The target is a secondary thiamine-phosphate synthase enzyme from Acetobacteraceae.

Target sequence: MKQHTHRLTLRTQGKGLVPITRPVLDWVSGTGIFTGLLTLWCPHTSCSLTVQENADSTVRADIAAFFETLVPEEHGRYQHSTEGPDDMPAHLRTMLTQSGLTIPVMDSGPVLGIWQGLYLFEHRRTPHRREIVLHLFGT

Starting nanobody, numbered sequentially rather than by an antibody scheme: QVQLQESGGGLVQPGGSLRLSCAASGDIDELLIMGWYRQSPGKQRELVATIARNGLATHVYSVKGRFTISRENAKNAWYLQMNSLKPEDTGVYYCHAKDYSLRRSWGQGTQVTVSS

Nothing here is measured: all structures and effects on binding are computed predictions.

Can the binder take N54→T + K98→N + Y100→M without losing binding? Its N54 hydrogen-bonds to the target backbone at G30, and its K98 does so at M106 and D107. Its Y100 lies against target R22 and D26, hydrogen-bonding to the latter. No, predicted binding drops sharply, and no reliable pose emerges. Removing several hydrogen-bonding groups at once may be too costly.

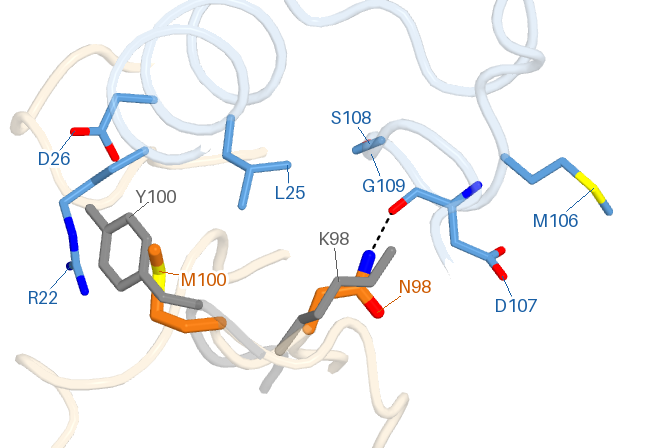
Y100→M and K98→N near target R22, D26, M106 and D107, with old side chains gray, new ones orange and target residues blue. In every panel, a dashed line is a polar contact in that particular model; the text follows the consensus of the predictions, so the two can differ.

Does binding survive N54→T + L56→R + L102→F intact? Binder N54 bonds to target G30, while the two leucines rest on target T31 and on target L25 and L112, respectively. No, it is predicted to weaken greatly. The arginine bonds to the target's G30 backbone and the phenylalanine keeps the leucine's partners, but the threonine only grazes the surface. No single replacement can be blamed from this candidate.

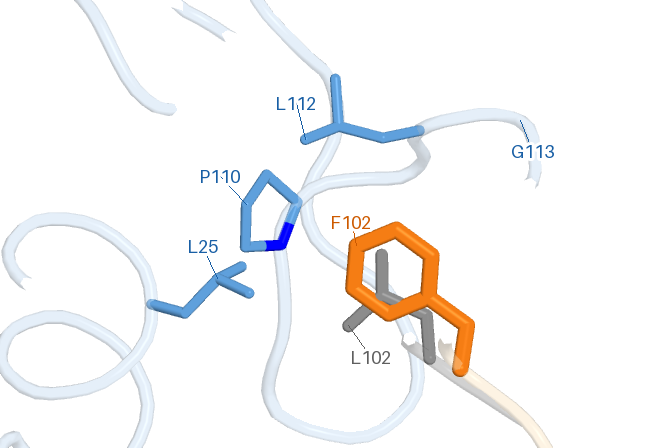
L102→F beside target L25, P110 and L112.

What is the verdict on L32→I + T58→V + Y100→F? Binder L32 in CDR1 rests on target L25 and S29, binder T58 in CDR2 grazes target G32, and the CDR3 tyrosine contacts target R22 and D26. Favourable: predicted binding improves, and this candidate becomes the incumbent, the design on which later replacements are made. The phenylalanine covers R22, L25 and D26 on the target helix, the valine settles on target G32, and the isoleucine makes only light contact. Binder R53 gains a salt bridge to target D26. Better nonpolar packing may outweigh the tyrosine's lost hydrogen bond.

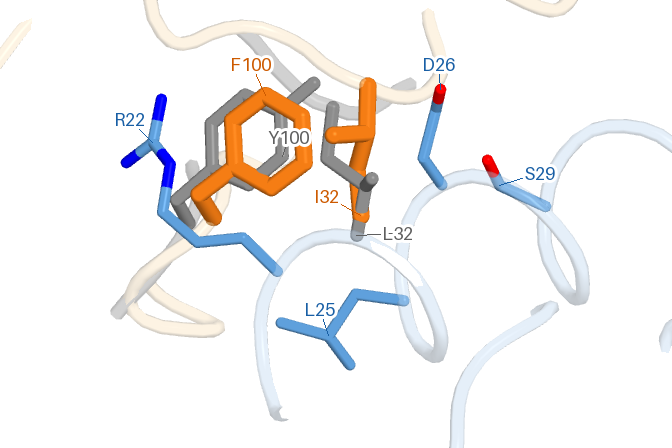
Y100→F and L32→I beside target R22, L25, D26 and S29.

Is the interaction likely to be reinforced by L102→F alone, where the binder's leucine meets target L25 and L112? No, it is predicted to be badly undermined. The ring keeps both partners, but binder V58 and R104 lose their packing on target G32 and D107, respectively. Its bulk may nudge the rest of the interface out of place.

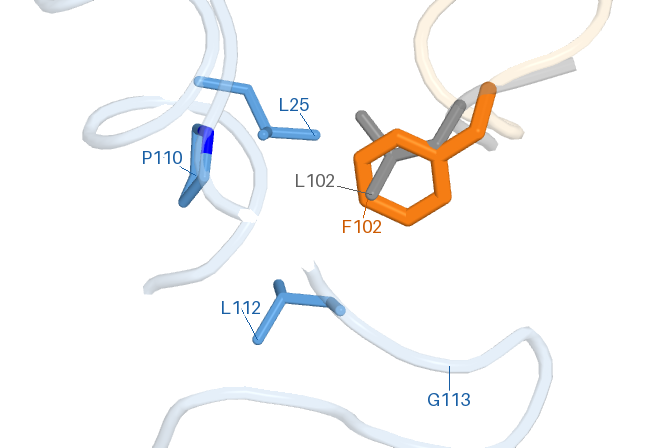
L102→F with target L25, P110, L112 and G113.

Is binding gained or reduced with I32→V + T50→I + F100→D? Binder I32 grazes target L25 and S29, binder T50 has no lasting contact, and binder F100 covers the helix. Greatly reduced, in the prediction, with no dependable pose. Aspartate would remove the ring's packing and put a negative charge near target D26, a plausible contributor.

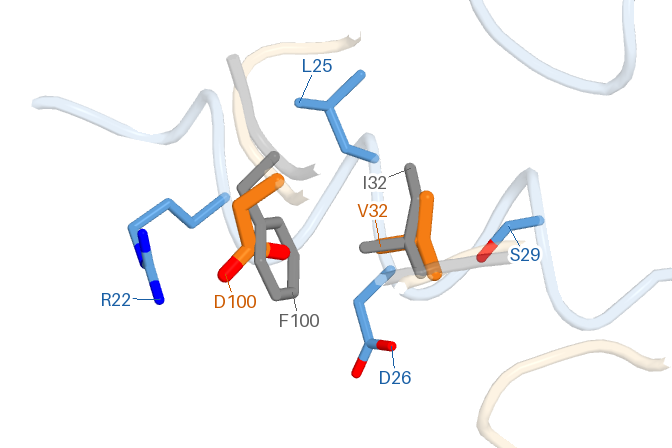
F100→D and I32→V, overlaid on the incumbent's pose, near target R22, L25, D26 and S29.

Is I32→V + I33→R + R53→F bad news for binding? Both binder isoleucines lightly touch target S29, and binder R53 pairs with target D26. Yes, predicted binding suffers heavily. The candidate cannot be placed with confidence, perhaps because it gives up a salt bridge while adding bulk near the helix.

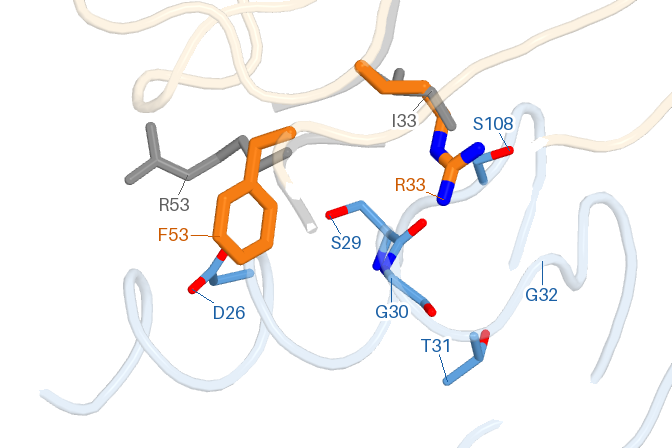
I33→R and R53→F, overlaid on the incumbent's pose, near target D26, S29 and S108.

Can I33→D + V58→Q + L102→M be made without losing binding? The isoleucine grazes target S29 and S108, the valine rests on target G32, and the leucine spans target L25 and L112. No, binding is expected to fall steeply. The glutamine bonds to the target's G32 backbone and reaches F34, but the methionine loses target L112. The aspartate sits near target D107, where like charges may repel.

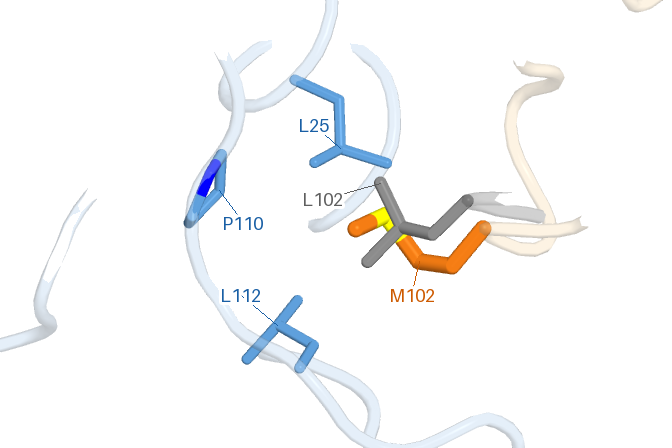
L102→M beside target L25, P110 and L112.

Does binding come through I32→L + L56→N + L102→Q intact? Binder I32 only brushes the helix, binder L56 rests on target T31, and binder L102 meets target L25 and L112. Yes, and it is predicted to improve, making this the incumbent. The restored leucine fits against target L25, D26 and S29. The asparagine and glutamine hydrogen-bond to the target backbone at G30 and P110, respectively, with the glutamine still touching target L25. Amides probably suit these exposed backbone groups, though the three replacements are not tested separately.

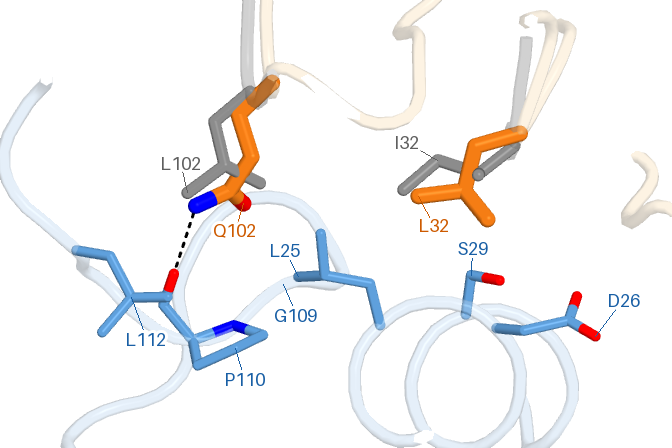
L102→Q and I32→L near target L25, D26, S29 and P110.

How does R104→Y fare, given that this CDR3 arginine forms a salt bridge with target D107? Favourably: modelled binding improves, and the candidate becomes the incumbent. The tyrosine hardly reaches target D107. Elsewhere, binder R53 gains packing on target D26 and binder V58 loses it on target G32. These contacts do not readily explain the gain.

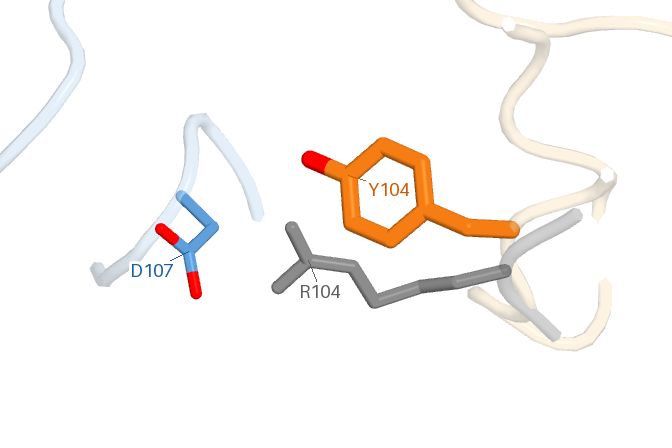
R104→Y beside target D107.

Is the interaction likely to be strengthened by A52→N + R53→Y + Q102→Y? Binder A52 skims target S29 and G30, binder R53 pairs with target D26, and binder Q102 bonds to target P110. No, it is predicted to be severely weakened, with no settled pose. Losing two polar contacts while crowding a small residue's site is a possible cause.

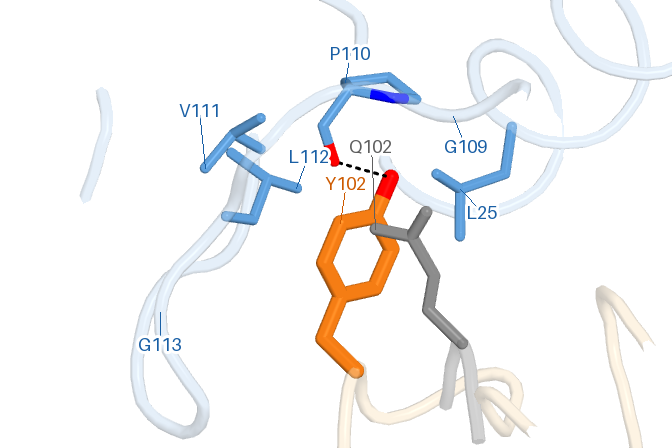
Q102→Y near target L25, P110 and L112.

Is binding gained or reduced with K98→R + F100→Y + Q102→L? The lysine and glutamine bond to the target backbone at D107 and P110, and the phenylalanine covers the helix. Reduced, by the prediction. The arginine keeps its backbone bond and the tyrosine adds a bond to target D26, while the leucine trades the bond to target P110 for packing on target L112. Binder L32, I33 and R53 each lose some helix packing, which may outweigh the additions.

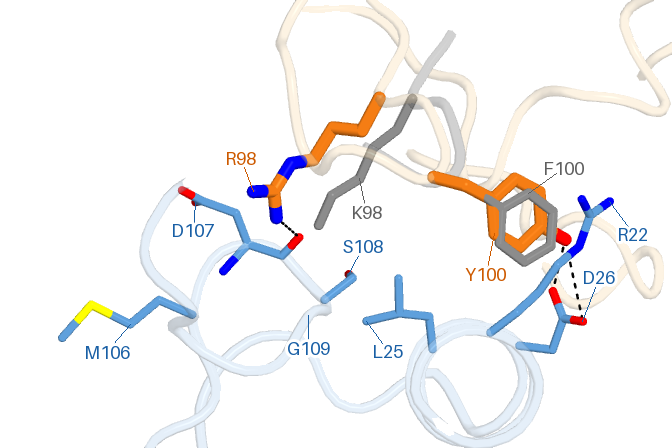
F100→Y and K98→R near target R22, L25, D26 and D107.

Does N56→R + K98→R + F100→Y spell trouble for binding? Binder N56 and K98 bond to the target backbone at G30 and D107, and binder F100 lies on the helix. Yes, computed binding suffers greatly. Binder R56 bonds to the target backbone at T31, binder R98 does so at M106, D107 and P110, and the tyrosine bonds to target D26. However, binder R53 loses its salt bridge to that aspartate, and the added bonds apparently do not compensate.

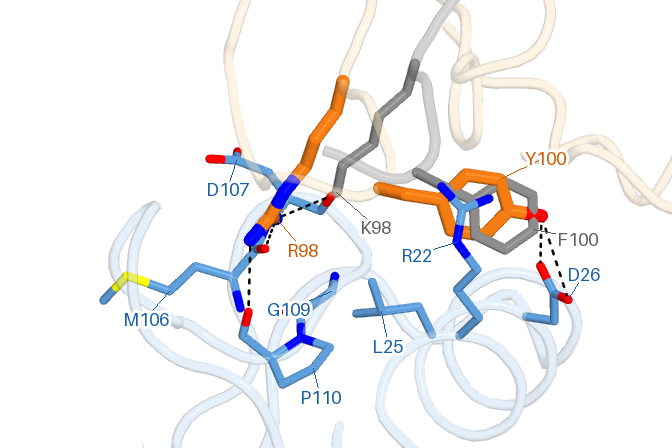
K98→R and F100→Y near target D26, M106, D107 and P110.

Can the binder accept L32→W + N54→E + N56→F with no loss of binding? Its leucine sits against the helix, and both asparagines bond to the target's G30 backbone. No, predicted binding plunges, and the pose is uncertain. Neither glutamate nor phenylalanine offers a side-chain donor to a backbone carbonyl, and tryptophan may be too large for the leucine's place.

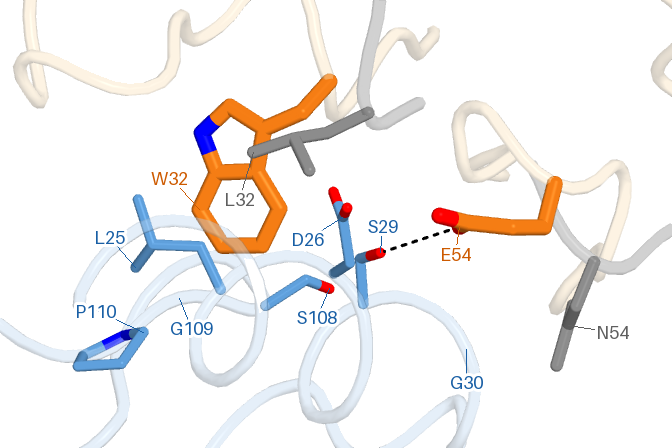
L32→W and N54→E near target L25, D26, S29 and G30.

Does binding survive Y104→H intact, when the binder's tyrosine only brushes target D107? No, it is predicted to weaken. Histidine touches that residue just as lightly. Binder Q102 gains a bond to the target's L112 backbone, but binder I33 and R53 lose helix packing, so the effect may be indirect.

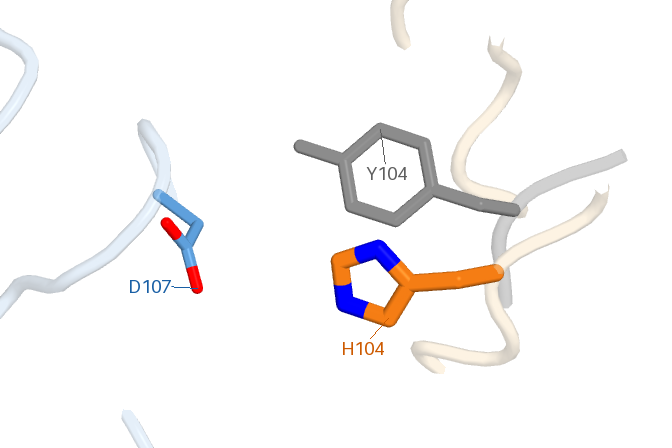
Y104→H beside target D107.

What is the verdict on L32→Y + A52→T + R53→V? The leucine rests on target L25, D26 and S29, the alanine skims target S29 and G30, and the arginine pairs with target D26. Unfavourable, with much weaker predicted binding and no trustworthy pose. Larger side chains may crowd the helix, and valine cannot form the salt bridge.

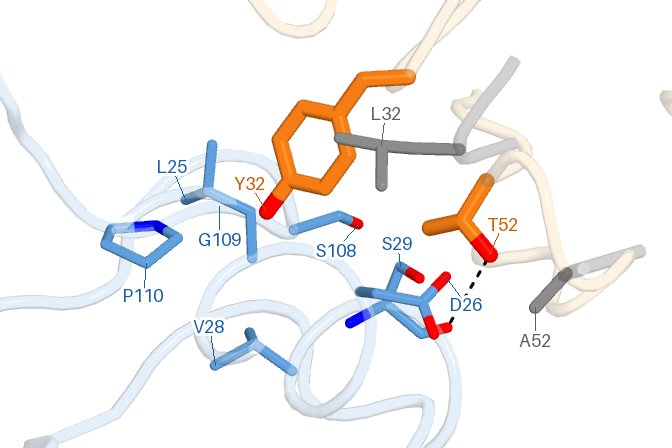
L32→Y and A52→T near target L25, D26 and S29.

Is the interaction likely to be reinforced by E30→Y + V58→L + F100→V? Binder E30 forms a salt bridge with target R22, binder V58 now rests on target F34, and binder F100 covers the helix. No, it is predicted to be greatly undermined. The binder adopts a different pose, with the tyrosine on target T21 and L25 and the leucine without a steady partner. The valine touches target L25 and makes a backbone-to-backbone bond with target L112. The charge pair and the ring may both have helped hold the earlier orientation.

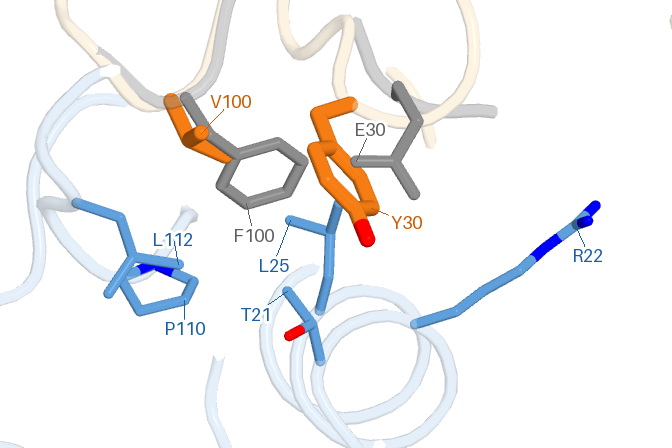
F100→V and E30→Y near target T21, R22, L25 and L112, with the incumbent overlaid on the candidate's pose.

Does binding rise or fall with L32→V + I33→E + Y104→N? Binder L32 and I33 both press on target S29, while binder Y104 grazes target D107. It falls a long way in the prediction, and no clear pose is found. Valine may be too short to fill the leucine's space, and glutamate may sit poorly near the target's aspartates.

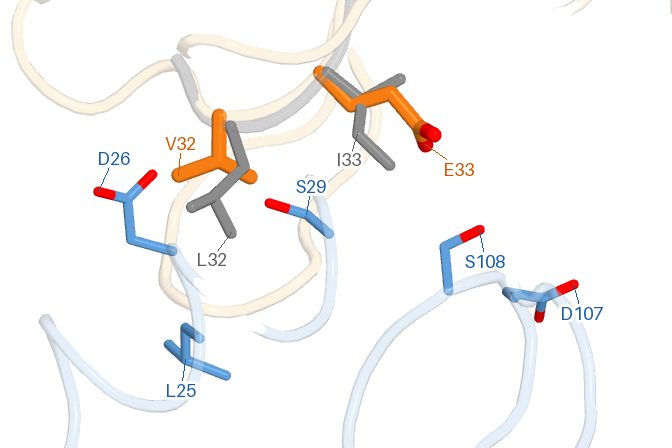
L32→V and I33→E, overlaid on the incumbent's pose, near target L25, D26, S29 and D107.

Is E30→D + K98→R + F100→Y bad news for binding? The glutamate pairs with target R22, the lysine bonds to the target's D107 backbone, and the phenylalanine lies on the helix. Yes, expected binding suffers badly. The aspartate keeps the charge pair, the arginine adds backbone bonds, and the tyrosine bonds to target D26. Binder R53 again loses its salt bridge, suggesting that the new bonds come at the expense of the fit on the helix.

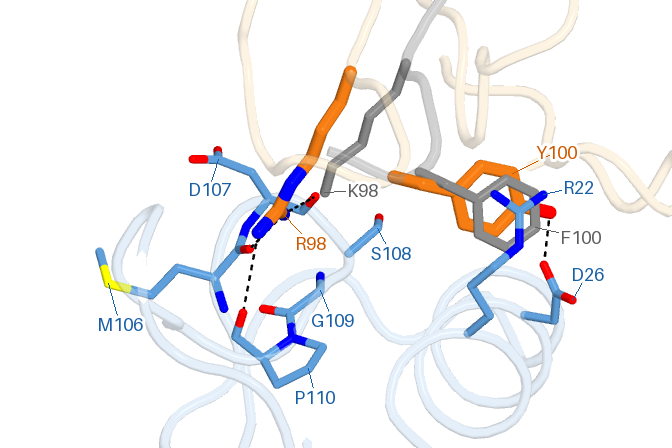
K98→R and F100→Y near target R22, D26, D107 and P110.

The best design overall is the incumbent established by R104→Y. It differs from the start by L56→N + T58→V + Y100→F + L102→Q + R104→Y, and is predicted to bind far better, with a confidently modelled interface.

Its sequence: QVQLQESGGGLVQPGGSLRLSCAASGDIDELLIMGWYRQSPGKQRELVATIARNGNAVHVYSVKGRFTISRENAKNAWYLQMNSLKPEDTGVYYCHAKDFSQRYSWGQGTQVTVSS

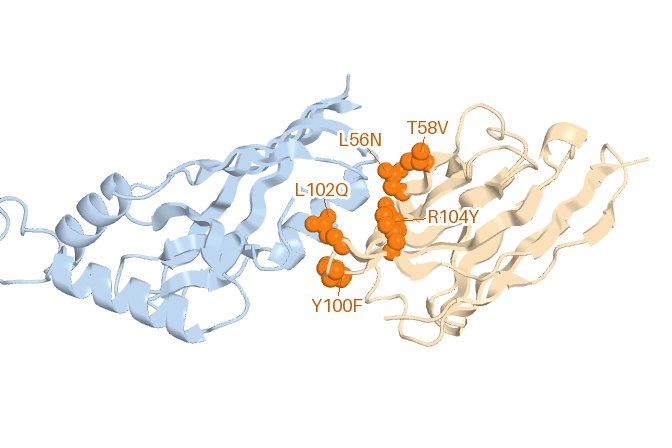
The whole final complex, with the target pale blue, the binder pale orange and side chains that differ from the start as orange spheres.

The predictions favour a binder that fits closely on the target helix from R22 to G30. That means phenylalanine at binder position 100, leucine at 32 and isoleucine at 33, flanked by binder E30 and R53 pairing with target R22 and D26. Around this core, they favour side chains that hydrogen-bond to target backbone: asparagines at 54 and 56 for G30, lysine at 98 for D107, and glutamine at 102 for P110. Nonpolar binder L47 and V58 cover target F34, and tyrosine at 104 outperforms arginine and histidine despite little direct contact.

The clearest replacement to avoid is phenylalanine at binder position 102. On evidence from combined replacements only, the predictions also disfavour aromatics or valine at 32, charges at 33, losing the arginine at 53 or the ring at 100, and K98→R + F100→Y, whose extra hydrogen bonds come with poorer packing on the target helix.